The starting design, an 81-residue minibinder, sat against a biotin/lipoyl-binding protein from Rhodospirillales, with its second helix lying across the target's β-strands.

Target sequence: MRHLFLIDEQEVEAGLLPADTGYRLLLGDADIPVALADGRLTVAGRSEPVAVALEGDVAHVHLDGRAWRVEFVDAVERYAHTGHAGADDVIIAPMPGSVVAVNVAAGDSVAAGQVLLVIESMKLETAIKAPRAGTIDMVHVAAAATFNKGAPLVALAPATEG

Starting binder sequence: SRRRRLLEEVEEGLYEDYRGIPLADAVALNVLLMREVGREAESRGKPASRVRVRYPGGLIITFPQLERLFKRVLKRMKEEQ

The predicted pose of the binder on its target:
């Protein structure tokens, strides 16, 4: 499947496609042969070790001198957030209130302390700030919406390594 | 909703691409694609978290949303193998 990535308003087509032998990596104008065989990933004729270990619903991948953890997700687990992410990943309402303003959208990068939304609770406006730098995964509320204590407001994506 | 239907179409298209290959290969290929797109964003001075993906029908999703869709496809593959 081909994807059209938007990187700072520039379009980059990318995808992985099956071929008669192996795979093809499309990246912009490049069309790069890829092979997976004998514990090695070969990209444009350059081979590196790759290991994948499956453990229940988790795959552990060693590639590029790094360990990657890929957790498989089903529909049931997405209604809150996946896995055992800490309180820092989902910002919940500390008390009943209403939304005054929403300053972010899903996919936005935010800095620690950045105002994500403004709520009114107990007749006071309160800024809800990012507890850490990260990416907005989901915004659960809209302007003028009301919420109860414990309602999810905003979810941050798990931290990613570059 | 229309957005939900479009998201389901993307997920189904991802599944159709990968359903016929070994699960371990599908995982490695996903990591490769995400790494190369991340490197492309970095080369342009942008974090991968700011990358968006456009699909037919006016659907735009974030890079983390695409990763989540792929993780769902991997789950389906595991359950059908």
């Amino acid at each position: 499947m081909r994807h059209l990535f938007l990187i700072d308003e520039q379009e980059v087509e990318a995808g992985l496609l099956p071929a008669d032998t192996g795979y093809r990596l499309l990246l912009g104008d490049a069309d790069i042969p890829v092979a997976l065989a004998d514990g090695r990933l070969t990209v444009a004729g350059r081979s590196e070790p790759v290991a994948v270990a499956l453990e229940g619903d988790v795959a552990h991948v060693h590639l590029d001198g790094r360990a990657w953890r890929v957790e498989f997700v089903d529909a049931v687990e997405r209604y809150a957030h996946t896995g055992h992410a800490g309180a820092d990943d989902v910002i919940i309402a500390p008390m009943p209130g209403s939304v005054v303003a929403v300053n972010v959208a899903a996919g936005d990068s935010v800095a620690a302390g950045q105002v994500l939304l403004v709520i009114e609770s107990m007749k006071l406006e309160t800024a809800i700030k990012a507890p850490r730098a990260g990416t907005i995964d989901m915004v659960h509320v809209a302007a003028a919406a009301t919420f109860n204590k414990g309602a999810p407001l905003v979810a941050l994506a798990p931290a990613t390594e570059g | 909703s229309r957005r939900r239907r479009l998201l389901e179409e993307v997920e189904e298209g991802l599944y159709e691409d990968y359903r016929g290959i070994p699960l371990a290969d599908a995982v490695a290929l996903n990591v490769l694609l995400m790494r190369e797109v991340g490197r492309e964003a970095e080369s342009r001075g942008k974090p991968a978290s700011r990358v968006r993906v456009r699909y037919p029908g006016g659907l735009i999703i974030t890079f983390p949303q695409l990763e989540r869709l792929f993780k769902r496809v991997l789950k389906r593959m595991k359950e059908e193998q």

Helix 2 of the binder presented a row of leucines and valines to a largely nonpolar surface. The binder's first strand paired with the backbone of target L4 and L6, helix 3 ran alongside target residues V70 to V73, and helix 1 rested against target M1. All structures were modelled, and changes in binding were judged by a computed interface score rather than by experiment.

In trial 1, the binder mutation K46V was predicted to boost binding over the starting design. This loop position lay against target I7 and D8 with either side chain, although the binder's pose shifted. A short, branched valine may suit the neighboring isoleucine better than a flexible, charged lysine, but the unchanged contacts left the cause uncertain. K46V was carried forward.

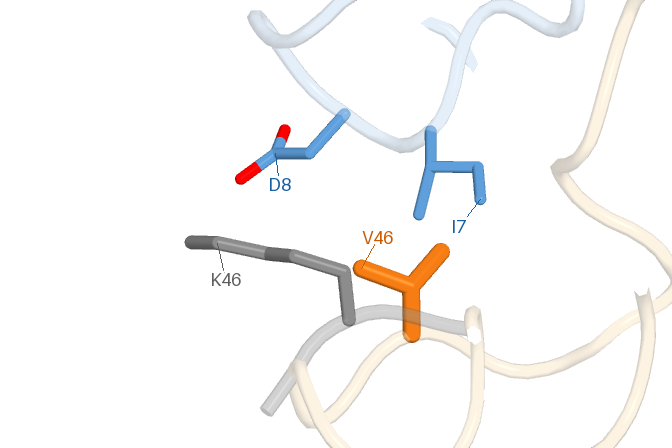
Binder mutation K46V beside target I7 and D8, with the old side chain in gray, the new one in orange and target residues in blue. Only one of the repeated predictions is pictured each time, with dashes for its possible hydrogen bonds; the text goes by what most predictions agree on, which may be fewer bonds.

Trial 2 added R68L, in helix 3, and scored about level with the best design so far. The arginine had only grazed target Y79, whereas the leucine settled against target V73. Meanwhile, binder K71 lost its contact with target V70, so one nonpolar contact may simply have been traded for another. The mutation was not kept.

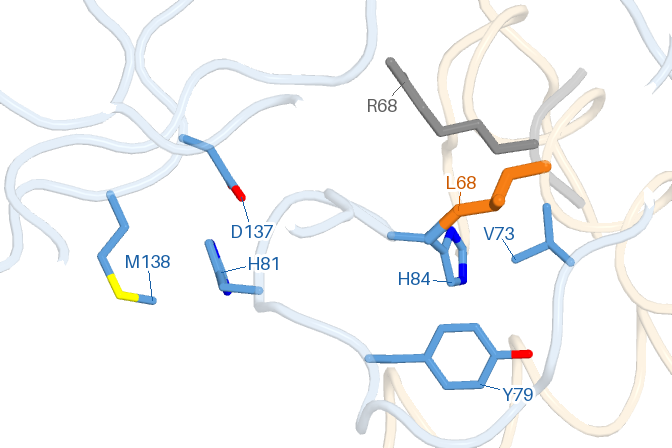
R68L, with nearby target residues including V73 and Y79.

L32A, in trial 3, was computed to be unfavorable. From helix 2, the leucine had reached a cluster formed by target V34, L41 and V43, of which alanine touched only L41. Along the same helix, V27, L29 and V31 lost contact with target F72, L16 and V61, respectively, although binder E40 gained target L27. Shortening the side chain probably left the cluster underfilled and loosened the packing around it, and L32 was retained.

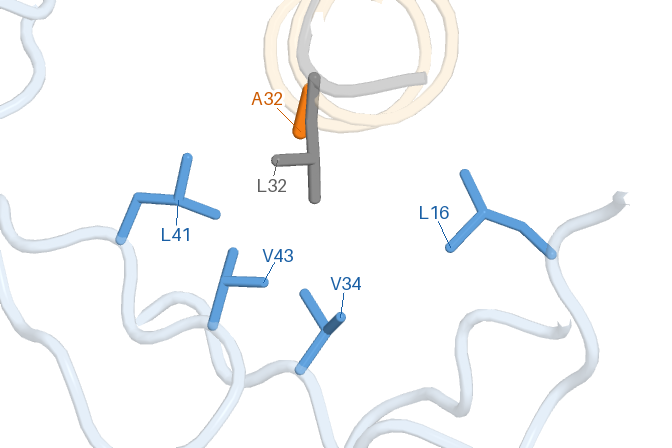
L32A among target L16, V34, L41 and V43.

Trial 4 tested R72S, which left predicted binding essentially unchanged. In helix 3, the arginine had contacted target V73, A75 and Y79 and donated a hydrogen bond to the A75 backbone. Serine touched target R78 instead, and in a shifted pose new salt bridges joined binder E11 to target R78 and binder K75 to target D74. These may have compensated for the lost interactions. The mutation was set aside.

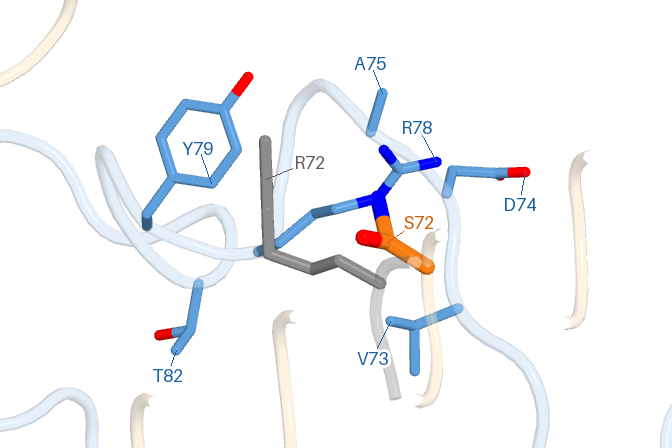
R72S and the surrounding target residues, including V73, D74, A75, R78 and Y79.

With R54Y in trial 5, the design was about as likely to bind, by the model, as the best design so far. This strand residue kept its backbone hydrogen bond to target L4 and its contact with target L6, exchanging a salt bridge with target E11 for packing against L4. Its binder neighbors R52 and V53 lost contact with target L6 and H3, respectively. Strand pairing uses main-chain atoms, which may explain why a quite different side chain was tolerated. R54 stayed in place.

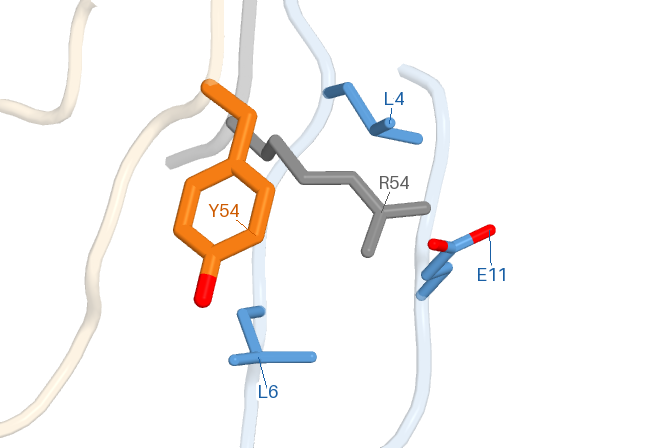
R54Y next to target L4, L6 and E11.

Trial 6, R4H, was neutral by the score and was not adopted. Neither arginine nor histidine made a consistent target contact from this site near the start of helix 1, so the change in size and charge presumably had little to act on.

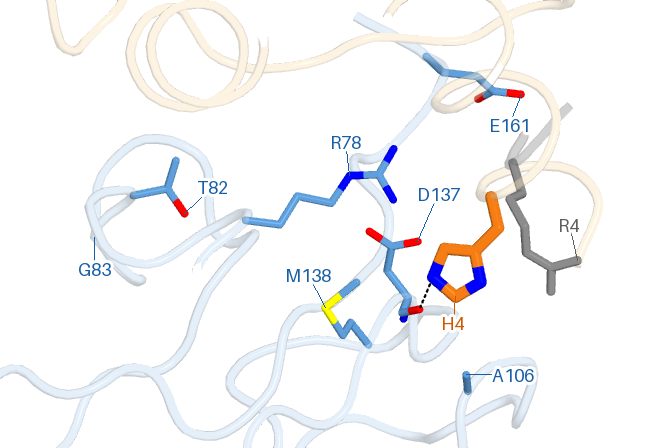
R4H, shown with target residues including R78, T82 and G83.

In trial 7, L29S was predicted to diminish binding. The leucine, on helix 2, had nestled among target L16, Y23 and L36, while serine reached only L16. The pose shifted and binder L33 came away from target L16. Helix 1 gained a hydrogen bond to target Y79, but its R4 also approached the like-charged target R78. A small hydroxyl side chain was probably a poor replacement for leucine in such nonpolar surroundings, and the mutation was dropped.

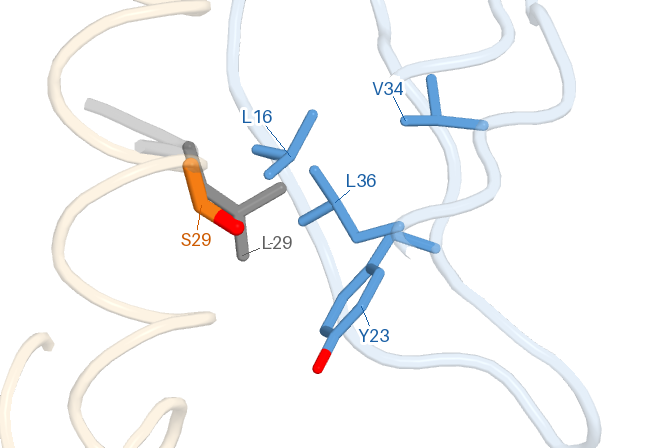
L29S with target L16, Y23, V34 and L36.

The L23K variant of trial 8 was inferior by the score. Near the beginning of helix 2, leucine had spanned target L54 and F72, but lysine kept only L54. As the binder repositioned, its K78 lost both a contact with target G56 and a salt bridge with target D57, and its V53 parted from target H3. The result suggested that this hydrophobic patch was poorly served by a long, flexible side chain ending in a charge. Leucine was kept.

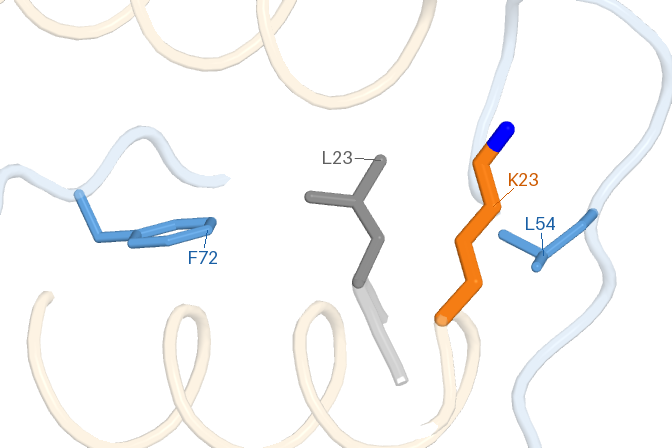
L23K beside target L54 and F72.

Trial 9 introduced L74V, making the design less likely to bind, by the model. Both residues touched target F72 from helix 3, but contacts disappeared elsewhere, between binder V10 and target M1, binder V27 and target V52, and binder V53 and target H3. Valine is shorter than leucine and less suited to a helix, and either property could have altered how the binder seated. It was not carried forward.

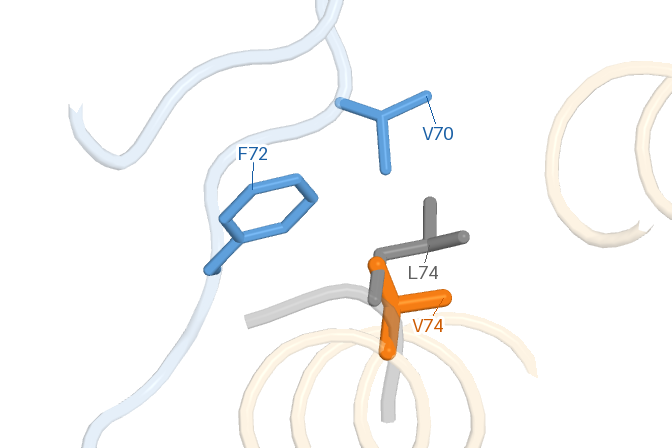
L74V near target V70 and F72.

For L33A, in trial 10, the computed effect was unfavorable. The helix 2 leucine had lain over target G15 and L16, whereas alanine made no lasting contact with the target, and the pose shifted. Because glycine has no side chain, it can leave a hollow on a sheet for a partner to fill, and alanine was probably too short to do so. The mutation was discarded.

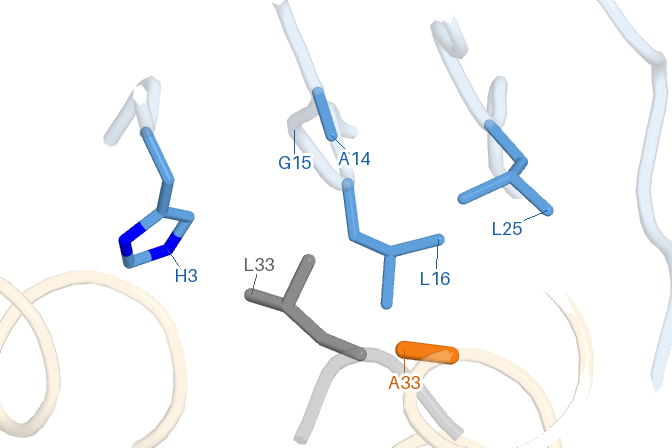
L33A with target H3, A14, G15, L16 and L25.

L7I made no appreciable difference to the score in trial 11. Neither isomer engaged the target steadily from this helix 1 position, consistent with a conservative exchange outside the main interface. The best design so far still carried K46V alone.

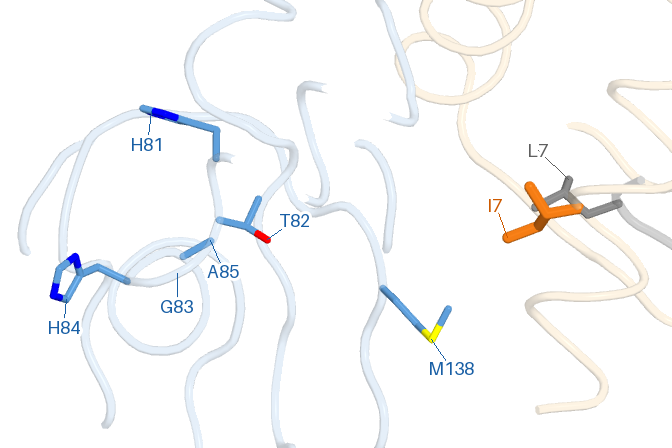
L7I, shown with target residues H81 to A85 and M138.

In trial 12, L33F was superior by the score. Phenylalanine preserved the leucine's contacts with target G15 and L16 and extended to target H3, F5, A14 and L25. The pose adjusted, with binder R35 meeting target W68 and binder E40 moving from target I7 to L27, while binder I21 and A28 lost target Y23 and L36, respectively. Together with the alanine result, this suggested a broad hollow around the glycine that leucine filled only partly and an aromatic ring filled more fully. L33F joined K46V in the best design so far.

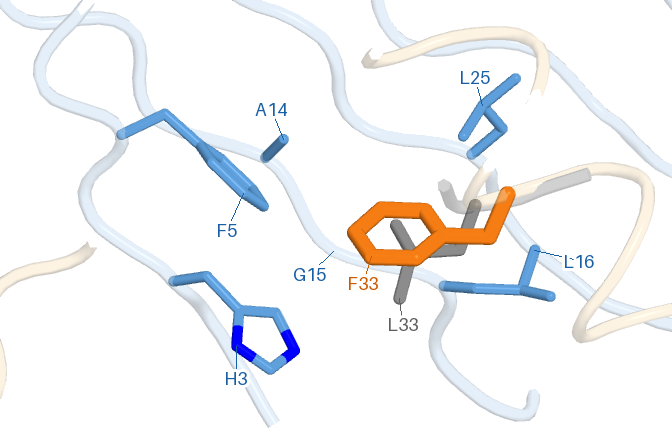
L33F with target H3, F5, A14, G15, L16 and L25.

Trial 13 added L74F to that design and was predicted to boost binding. Where leucine had touched only target F72, phenylalanine contacted both V70 and F72. Binder R4, L7 and L69 also came against target Y79, although binder V27 lost target V52 and binder L66 lost target H3. With valine ranking below leucine and phenylalanine above it, this site appeared to reward a hydrophobic side chain of greater reach, though the new packing around Y79 may have contributed as well. L74F was carried forward.

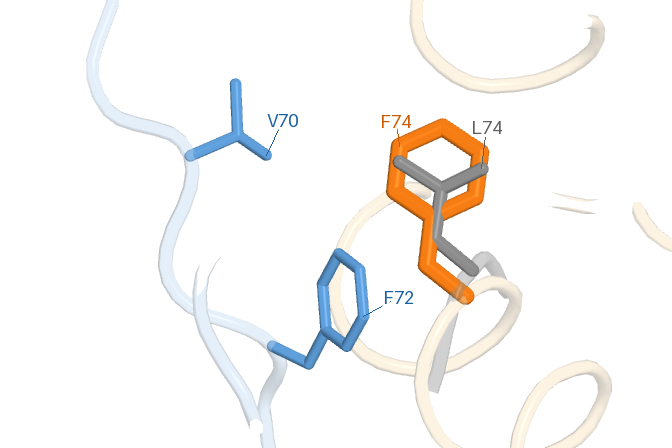
L74F near target V70 and F72.

The design bearing L23M, in trial 14, was less likely to bind, by the model, than the best design so far. Methionine touched the same target residues as leucine, L54 and F72, so the local contacts did not explain the result. Elsewhere, binder K71 lost target V70 and F72, and binder R50 lost a salt bridge with target D8. Since both lysine and methionine fell short here, leucine's branched shape may have mattered in addition to its hydrophobicity. L23 was again retained.

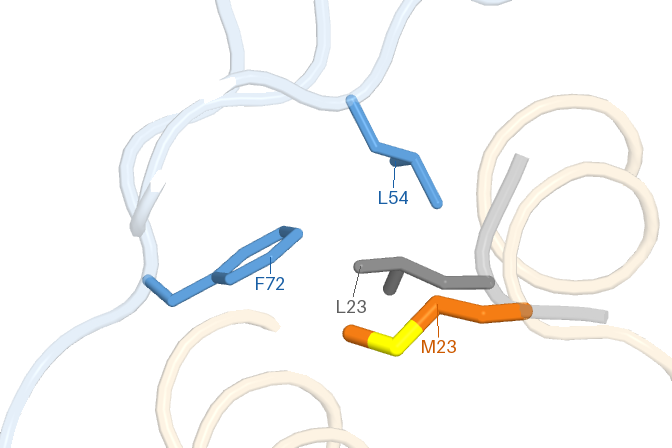
L23M beside target L54 and F72.

Trial 15 examined P64K, and predicted binding stayed about the same. The proline, early in helix 3, had touched target M138, while lysine found no regular partner. That contact appeared to be dispensable, but the mutation offered no advantage and was not kept.

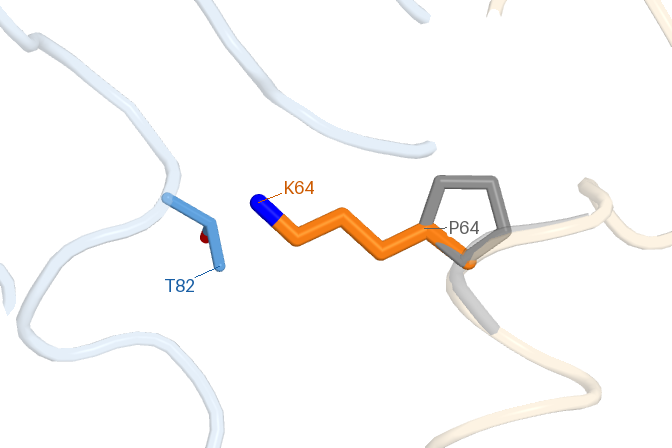
P64K with target T82, the earlier binder being overlaid on the new pose.

K71E was computed to be unfavorable in trial 16. From helix 3, the lysine had lain along target V70, E71, F72 and V73. Glutamate preserved the backbone hydrogen bond to V73 but packed only against target E71, and binder L69 lost its contact with target Y79. Lysine's long aliphatic stem probably supplied packing that glutamate could not, and placing a negative charge near a target glutamate may have added a penalty. K71 remained.

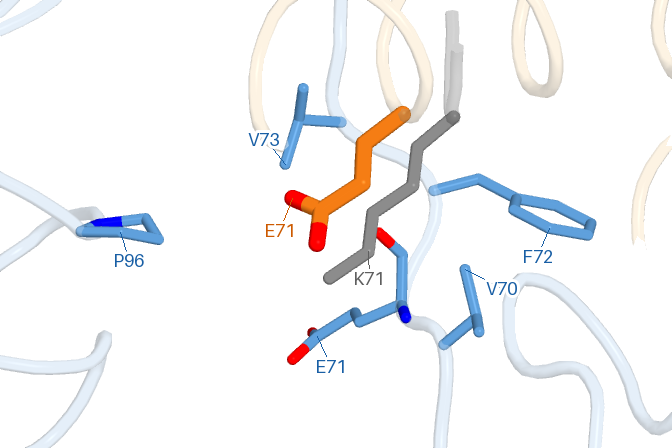
K71E with target residues V70 to V73 and P96.

In trial 17, R52L was neither superior nor inferior by the score. Leucine maintained this strand position's backbone hydrogen bond and packing with target L6. It gave up the arginine's contacts with target A151 and P152 and a hydrogen bond to the backbone of target G150, while binder L66 regained target H3. As at binder position 54, the strand pairing seemed to matter more than the arginine's outlying interactions. The mutation was not adopted.

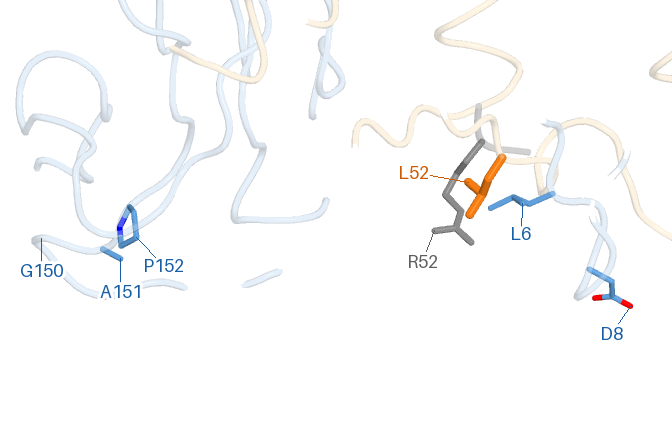
R52L with target L6, D8, G150, A151 and P152.

The best design overall combined K46V, L33F and L74F. It was far superior to the starting design by the score, and its interface was predicted with confidence.

Final binder sequence: SRRRRLLEEVEEGLYEDYRGIPLADAVALNVLFMREVGREAESRGVPASRVRVRYPGGLIITFPQLERLFKRVFKRMKEEQ

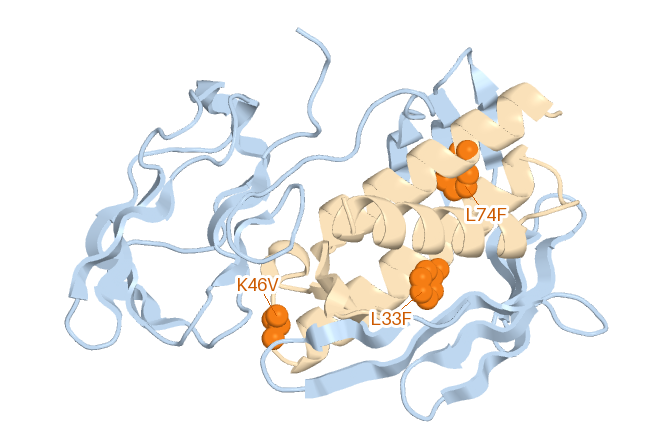
The final complex, with the target in pale blue, the binder in pale orange and the side chains introduced by K46V, L33F and L74F as orange spheres.

Taken together, the predictions favored a binder that covered the nonpolar face of the target's strands with large, closely fitting hydrophobic side chains. On binder helix 2, this meant leucine at position 23 against target L54 and F72, leucine at 29 against target L16, Y23 and L36, leucine at 32 against target V34, L41 and V43, and phenylalanine at 33 over target G15 and its neighbors. On helix 3, it meant phenylalanine at 74 against target V70 and F72, and lysine rather than glutamate at 71. Valine was preferred to lysine at loop position 46, beside target I7.

Binder positions 52 and 54 tolerated the replacements tried, both of which preserved the backbone pairing, and the mutations at 4, 7, 64, 68 and 72 made little predicted difference. The changes to avoid, by the model, were shortening the side chains at 29, 32, 33 or 74, replacing L23 with a flexible, unbranched residue, and placing an acidic residue at binder position 71 next to the target's own E71.